User: Which surface of the bacterial small ribosomal subunit protein uS10 does this nanobody cover?

Target: MAGQKIRIRLKSYDHEVIDQSAKKIVETVTNAGATVVGPVPLPTEKNVFCVIRSPHKYKDSREHFEMRTHKRLIDIVDSDPEGRGLPDAH

Starting nanobody: QVQLQESGGGLVQPGGSLRLSCAASGDISRFNLMGWYRQSPGKQRELVATIFSNGSTLHVYSVKGRFTISRENAKNAWYLQMNSLKPEDTGVYYCHALPETARDSWGQGTQVTVSS

Predicted starting complex, target first:
């Protein structure tokens, strides 16, 4: 059991992009000869932003925006004793 | 859309070295991954190396120990250091990125020729 485990967290404001991103990462990692576990969906993060468009200090001209951050977890499991950058270099 | 531009390709003798650079129009600290692919004449484009957002790297076996991917977030760039080059490394090298908020992007390619 001499493998390395690398954990990657994907983020995107667009769930279609994150799913396509996860697929691309799986292809990339598989082409590098590693084994992939996932992608596993993680809880979506929601942020509400208020943008002030006027130099006035009051509420006039304020706009509210909602951003949802979708997340996926991917584990890369491989044994690679040499020639590879390691995430634990710290 | 993120735009990518490769540089650093050229003609080199076997055993030589080249360093490829990819400059991005976006903030690469916000990319899920960045990488390099290559395409030899008559073959399909294939993965060479990838660097993930957390700094982890993967290289295909054919380049392990010879090629090293790296990045500079402050310059919005990543690199492929290619050492001990062989004629079979000849091809067009493409940089590739997967931003968090956009579809993946490709550069236009830079030619690397390894020949006596």
């Amino acid at each position: 059991m001499a493998g390395q485990k690398i954990r990657i967290r994907l983020k995107s404001y667009d769930h279609e992009v994150i799913d396509q991103s996860a697929k691309k990462i799986v292809e990339t990692v598989t082409n590098a000869g590693a084994t992939v576990v996932g992608p596993v969906p993680l809880p979506t993060e929601k942020n509400v932003f208020c943008v002030i468009r006027s130099p006035h200090k009051y509420k006039d001209s304020r706009e509210h925006f909602e951003m949802r951050t979708h997340k996926r977890l991917i584990d890369i499991v491989d044994s690679d004793p040499e020639g590879r950058g390691l995430p634990d270099a710290h | 859309q993120v735009q990518l531009q490769e540089s650093g390709g050229g003609l080199v003798q076997p055993g030589g070295s080249l360093r490829l650079s990819c400059a991005a129009s976006g903030d690469i600290s916000r990319f899920n991954l960045m990488g390099w692919y290559r395409q030899s004449p008559g073959k399909q484009r294939e993965l060479v190396a990838t660097i993930f957002s957390n700094g982890s790297t993967l290289h295909v076996y054919s380049v392990k120990g010879r090629f090293t991917i790296s990045r500079e977030n402050a310059k919005n760039a990543w690199y492929l250091q290619m050492n001990s080059l062989k004629p079979e490394d000849t091809g067009v090298y493409y940089c590739h990125a997967l931003p968090e908020t956009a579809r993946d992007s490709w550069g236009q390619g830079t030619q690397v020729t390894v020949s006596s």

Model: It covers one face of a helix and the neighbouring strands. The target's Ile6, Ile8, Leu10, Ile25, Val29, Ala32 and Ile76 form a hydrophobic patch, bordered by Gln20, Ser21, Lys24 and Asp80. Numbering is sequential along each chain, not by an antibody scheme. All structures, and all verdicts on how a mutation affects binding, are computed rather than measured.

User: Each trial starts from the best design so far, the template. What does Ser56→Ile + Leu98→Phe + Ala102→Ile do to the starting nanobody?

Model: It brings a large predicted loss. In the template, Ser56 rests on target Ile6, Leu98 on target Ser21, Lys24 and Ile25, and Ala102 grazes target Val17. Three bulkier side chains may crowd the interface, but the variant cannot be placed reliably.

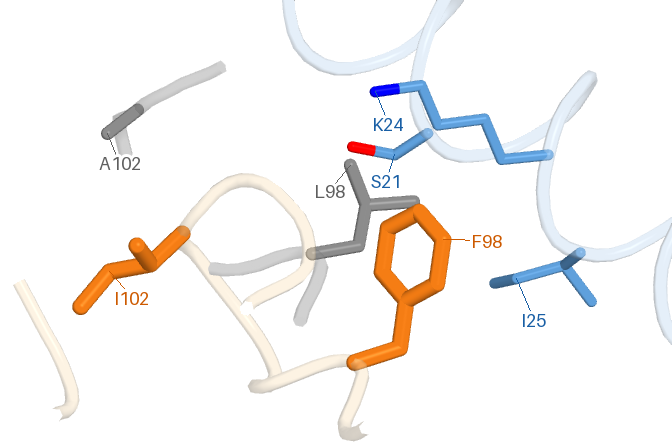
Leu98→Phe and Ala102→Ile are shown with old side chains gray, new ones orange, and target Ser21, Lys24 and Ile25 blue. Dashes in these pictures mark polar contacts in a single prediction; the discussion ignores those that don't recur across predictions.

User: And Leu33→Pro + Thr50→Arg + Asp104→Met?

Model: Binding is predicted to weaken sharply, and no dependable complex emerges. Leu33 lies against target Ile25, Thr50 skims target Thr28, and Asp104 forms a salt bridge with target Lys24. Methionine cannot keep that bridge, while proline may distort CDR1 and arginine may lack room.

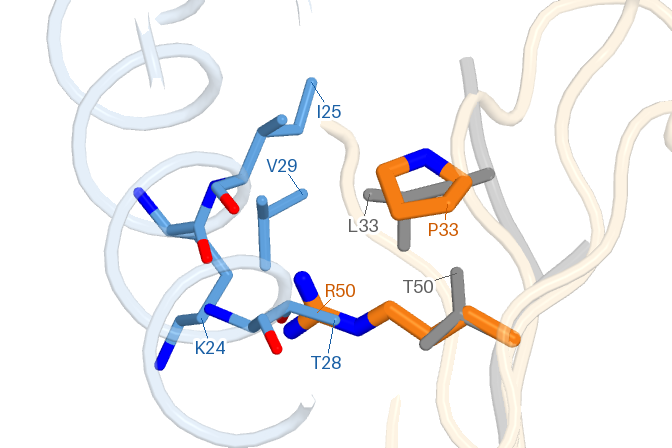
Thr50→Arg and Leu33→Pro are overlaid on the earlier pose, beside target Lys24, Ile25, Thr28 and Val29.

User: What about Arg103→Glu?

Model: The predicted gain is large, and this becomes the template. Arg103's hydrogen bond to target Gln20 disappears, and glutamate finds no lasting partner. The binder shifts, bringing its Leu33, Leu58 and Ala102 onto target Thr28, Asp78 and Gln20 respectively, while giving up contacts that include hydrogen bonds to target Thr28 and Ser12. The benefit probably comes from this repositioning.

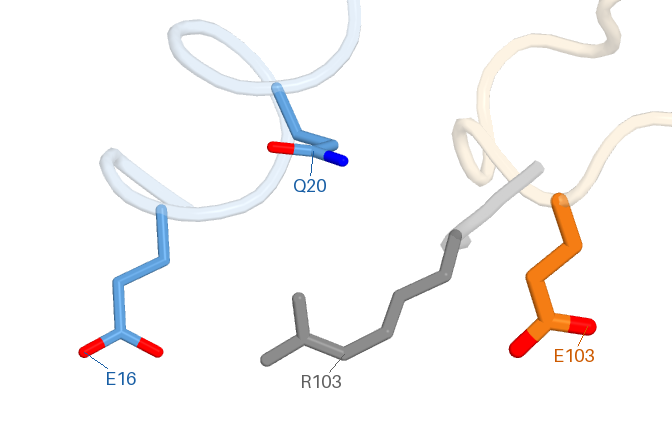
Arg103→Glu appears with target Glu16 and Gln20.

User: How does Asn54→Lys + Leu98→Gln + Ala102→Lys fare?

Model: It gives a large predicted loss, with no trustworthy structure. In the template, Asn54 hydrogen-bonds to the backbone of target Arg7, while Leu98 and the backbone of Ala102 both engage target Lys24. Removing hydrophobic surface and adding positive charge beside that lysine could each hurt.

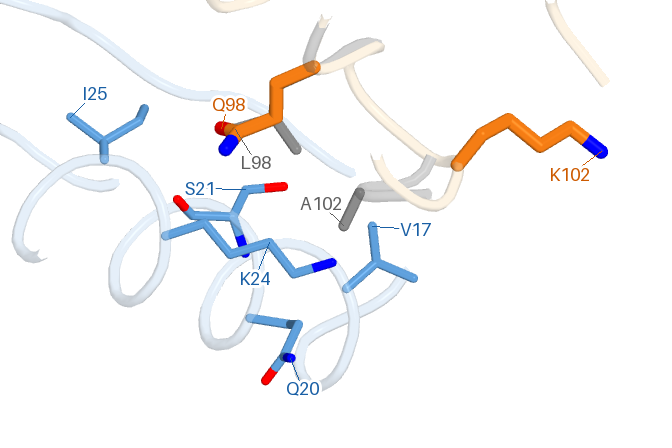
Leu98→Gln and Ala102→Lys are overlaid on the earlier pose, near target Gln20, Ser21, Lys24 and Ile25.

User: What does Thr101→Met do?

Model: It is predicted to weaken binding greatly. Threonine only brushes target Val17, whereas methionine reaches target Tyr13. The binder moves, and its Leu33, Leu47 and Phe52 lose their respective contacts with target Thr28, Ala32 and Val29. A peripheral contact seems to come at the expense of central packing.

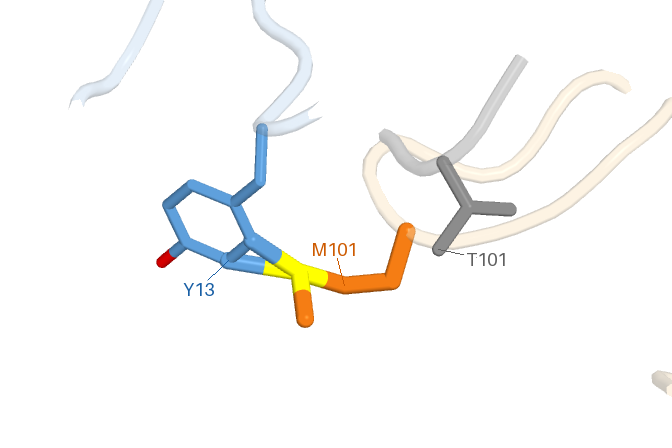
Thr101→Met is shown by target Tyr13, with the old binder superimposed on the new pose.

User: And Phe52→Leu?

Model: That is a predicted gain, and it joins the template. Phenylalanine touches target Ile6, Ile8, Val29 and Ile76; leucine keeps Ile6 and Ile8. Binder Asn54 trades its hydrogen bond for packing against target Ile8, and binder Lys64 bonds to the backbone of target Asp80. The smaller hydrophobic residue may let CDR2 settle better against the strands, although binder Val60 and Leu98 lose some helix contact.

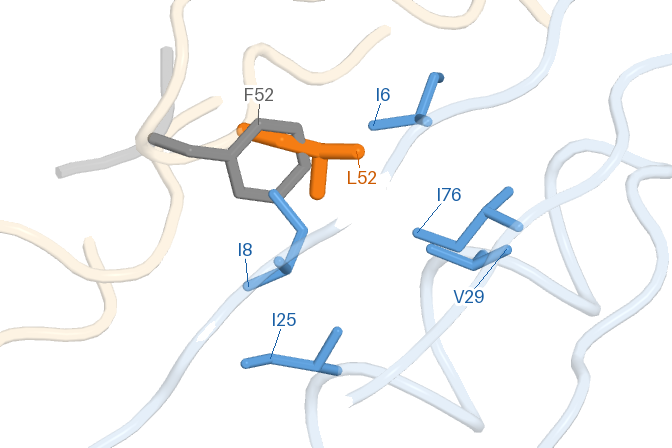
Phe52→Leu sits among target Ile6, Ile8, Ile25, Val29 and Ile76.

User: What comes of Leu58→Val + Leu98→Arg + Ala102→Pro?

Model: A large predicted loss follows, leaving the binding geometry uncertain. Valine may fall short of target Val29, Ala32 and Asp78, which Leu58 reaches. Arginine brings like charge to target Lys24, and proline could disturb the backbone that bonds to it.

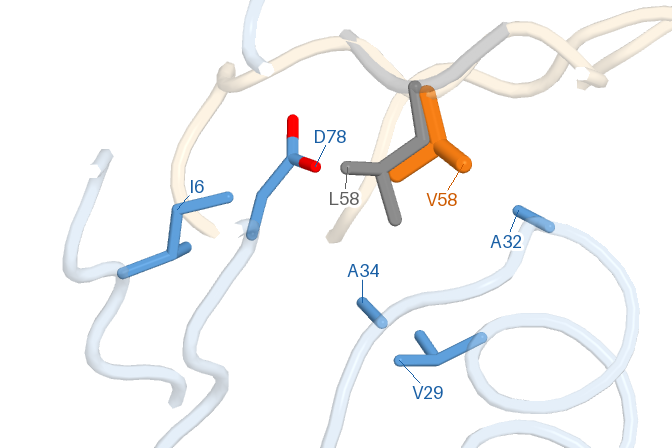
Leu58→Val is overlaid on the earlier pose, with target Ile6, Val29, Ala32, Ala34 and Asp78.

User: How about Leu33→Ile + Leu98→Thr + Ala102→Trp?

Model: Predicted binding falls steeply, and the variant has no convincing placement. All three original residues lie on the target helix, between its Gln20 and Thr28. Branching near the backbone at 33 and 98, or tryptophan's bulk, may spoil that fit.

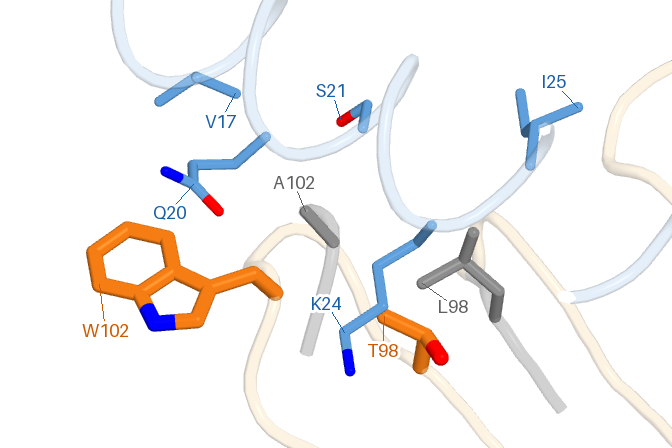
Ala102→Trp and Leu98→Thr appear with target Val17, Gln20, Ser21, Lys24 and Ile25.

User: What happens with Glu100→Arg?

Model: Predicted binding is essentially unchanged, so the template keeps glutamate. Either residue only skims target Val17 and Ser21, which may be why charge reversal is tolerated. New contacts elsewhere, such as binder Tyr61 with target Gly83, bring no clear benefit.

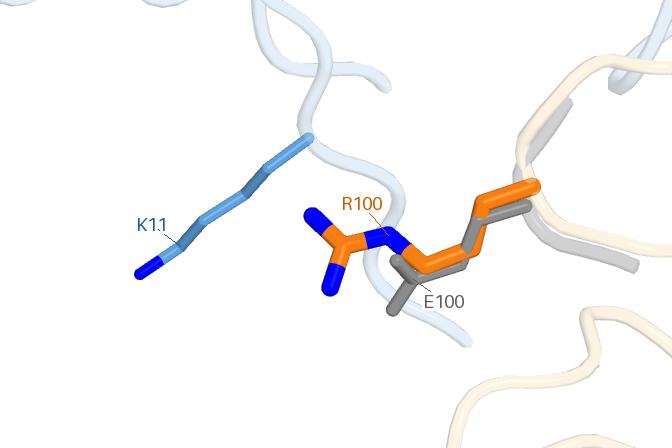
Glu100→Arg is drawn with target Lys11.

User: And Asn32→His?

Model: The prediction stays about level, and the template is unchanged. Asparagine hardly reaches target Leu10, Ser21 and Ile25. Histidine lies against both hydrophobic residues and hydrogen-bonds to the serine, and binder Leu52 picks up target Val29. The cost of burying a polar ring may offset these contacts.

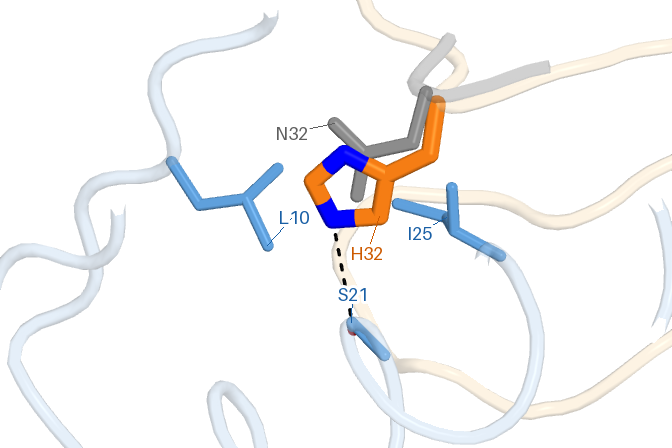
Asn32→His is shown beside target Leu10, Ser21 and Ile25.

User: What about Gly55→Asn?

Model: There is no appreciable predicted change, so glycine stays. It grazes target Asp88, while asparagine has no persistent partner, suggesting a marginal position. Binder Asn54 regains its bond to the backbone of target Arg7, without evident advantage.

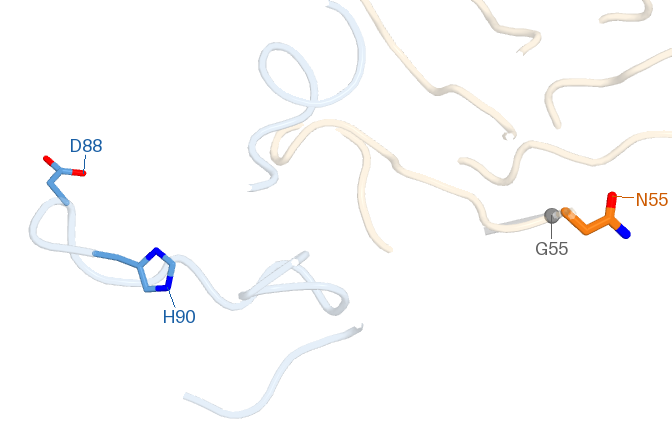
Gly55→Asn appears with target Asp88 and His90.

User: What does Ser53→Met + Leu58→Gln + Glu100→Ser do?

Model: It is predicted to weaken binding substantially. Positions 53 and 100 remain on the fringe, but Gln58 makes only glancing contact where leucine fits against target Val29, Ala32 and Asp78. Binder Lys64 also loses its salt bridge to target Asp78 and its bond to target Asp80. Position 58 is the likeliest cause, though this trial does not isolate it.

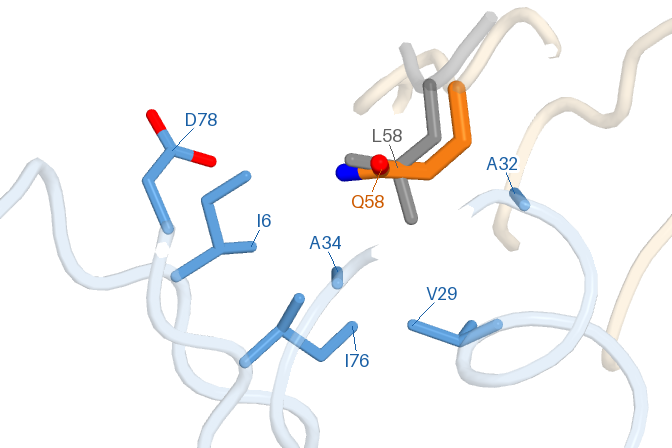
Leu58→Gln is shown among target Ile6, Val29, Ala32, Ala34, Ile76 and Asp78.

User: And Leu33→Phe?

Model: This mutation alone causes a large predicted loss. Leucine nestles against target Ile25 and Thr28, whereas phenylalanine yields no reliable complex. The space beside the helix is probably too tight for a rigid ring.

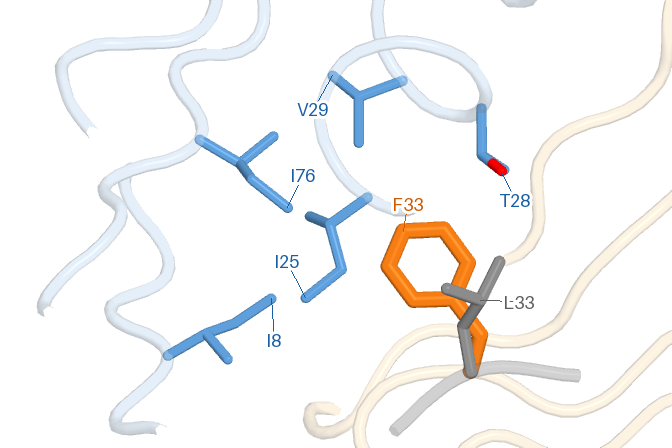
Leu33→Phe is drawn with target Ile8, Ile25, Thr28, Val29 and Ile76.

User: How does Asn32→His + Met34→Glu + Pro99→Leu fare?

Model: It is predicted to strengthen binding, and all three enter the template. His32 packs against target Leu10, Ser21 and Ile25 and again bonds to the serine, while binder Leu52 regains target Val29. Positions 34 and 99 have no stable target contact before or after. Since histidine alone is neutral, one or both companions appear to matter, perhaps through loop shape; the contacts do not explain how.

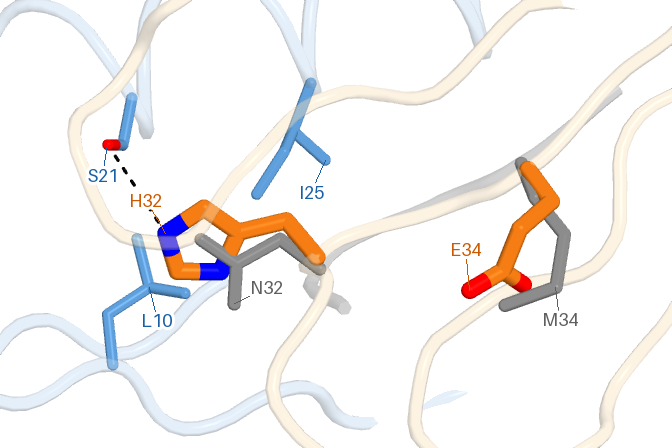
Asn32→His and Met34→Glu appear with target Leu10, Ser21 and Ile25.

User: What about Leu33→Thr + Asn54→Glu + Ala102→Ser?

Model: The result is a predicted loss. Ser102 preserves alanine's contacts, and position 54 switches from target Ile8 to Ile6. Thr33 merely brushes target Ile25, giving up leucine's packing there and on Thr28, and binder Leu52 leaves target Val29. Looser contact with the helix plausibly explains the decline.

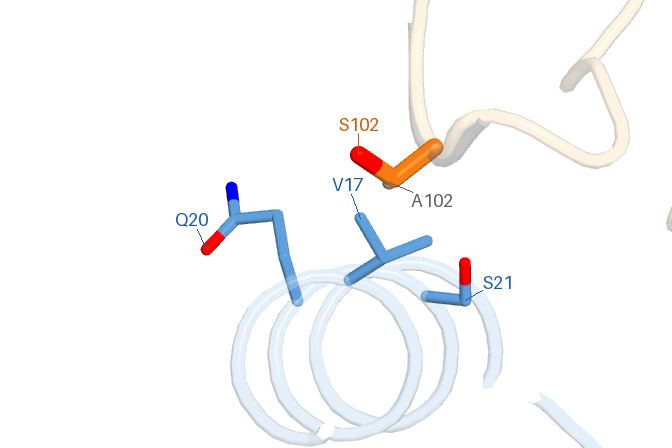
Ala102→Ser is shown beside target Val17, Gln20 and Ser21.

User: And Leu52→Asp + Ser56→Leu + Glu100→Arg?

Model: Binding is expected to weaken severely, with no credible arrangement to inspect. Leu52 faces target Ile6, Ile8 and Val29, and Ser56 also meets that Ile6. Arg100 is neutral on an earlier template, so suspicion falls on burying aspartate's charge in the hydrophobic patch, although Leu56 may contribute.

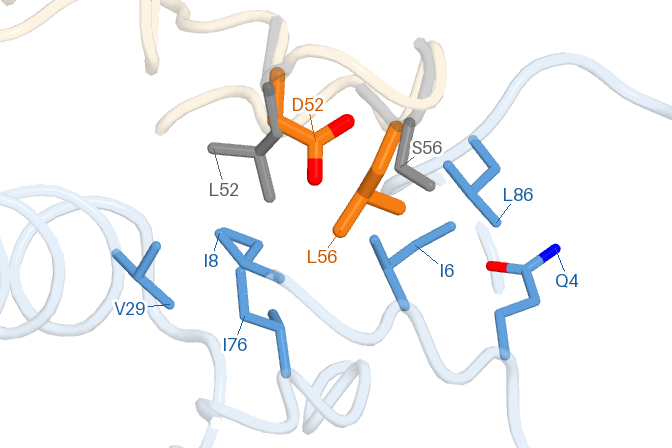
Leu52→Asp and Ser56→Leu appear with target Ile6, Ile8, Val29 and Ile76.

User: What does Ala102→Tyr do?

Model: The predicted loss is large. Tyrosine keeps alanine's packing against target Gln20 and Ser21 and its backbone bond to target Lys24, and adds target Val17. However, binder Leu52 and Leu58 lose target Val29 and Ala34 respectively. Bulk in CDR3 may loosen CDR2 across the interface.

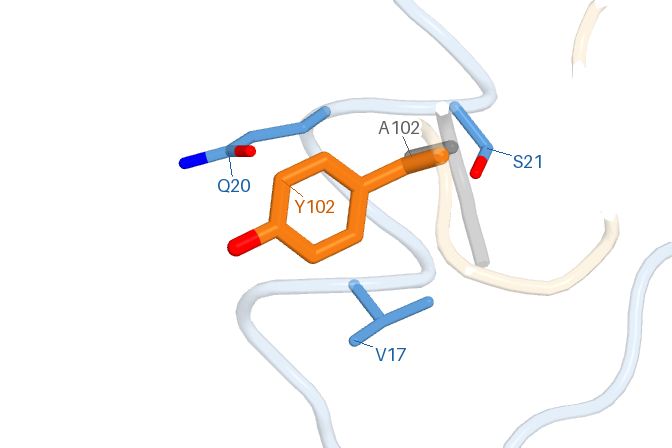
Ala102→Tyr is drawn with target Val17, Gln20 and Ser21.

User: How about Ser53→Asn + Leu98→Gly + Thr101→Ser?

Model: It is predicted to weaken binding markedly. Positions 53 and 101 make only faint contact either way, but glycine removes Leu98's packing against target Lys24 and may make CDR3 floppier. Binder Leu52 also loses target Ile6, and binder Leu58 loses target Ala34 and Asp78.

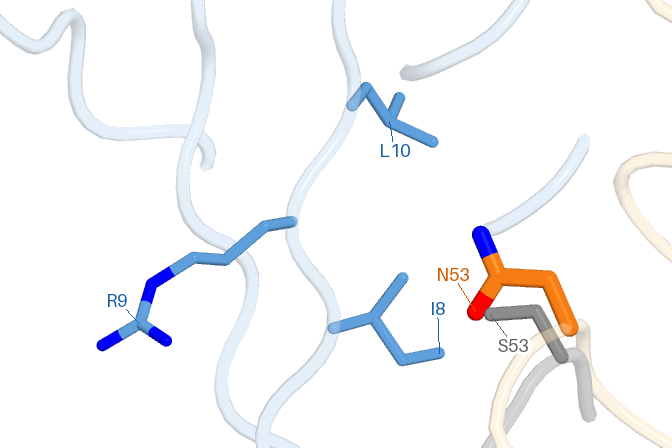
Ser53→Asn is shown beside target Ile8, Arg9 and Leu10.

User: Which design is best overall?

Model: The one carrying Asn32→His + Met34→Glu + Phe52→Leu + Pro99→Leu + Arg103→Glu. It shows a large predicted gain over the start, and its interface is modelled with confidence.

Final nanobody: QVQLQESGGGLVQPGGSLRLSCAASGDISRFHLEGWYRQSPGKQRELVATILSNGSTLHVYSVKGRFTISRENAKNAWYLQMNSLKPEDTGVYYCHALLETAEDSWGQGTQVTVSS

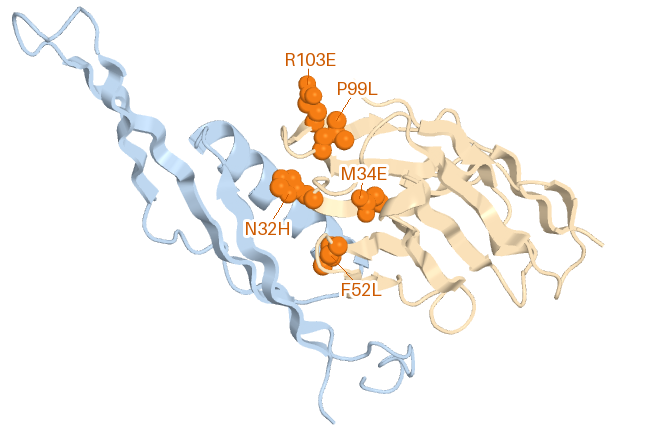
The whole final complex has the target in pale blue, the binder in pale orange, and side chains that differ from the start as orange spheres.

User: What does this target want from a binder?

Model: The predictions favor medium-sized aliphatic side chains in the centre: Leu33 against target Ile25 and Thr28, Leu52 against target Ile6, Ile8 and Val29, Leu47 and Leu58 around target Ala32, and Leu98 along target Lys24. At the rim, the best design pairs its Asp104 with target Lys24, Lys64 with target Asp78, and His32 with target Ser21. The predictions also favor a small residue at 102, glutamate over arginine at 103, and His32 together with Glu34 and Leu99.

They disfavor aromatic bulk at 33 and 102 and methionine at 101. Charge at 52 and replacing leucine at 58 or 98 also look unfavorable, though that evidence comes only from combined mutations. Overall, they favor preserving the central hydrophobic fit over reaching for extra contacts at the edge.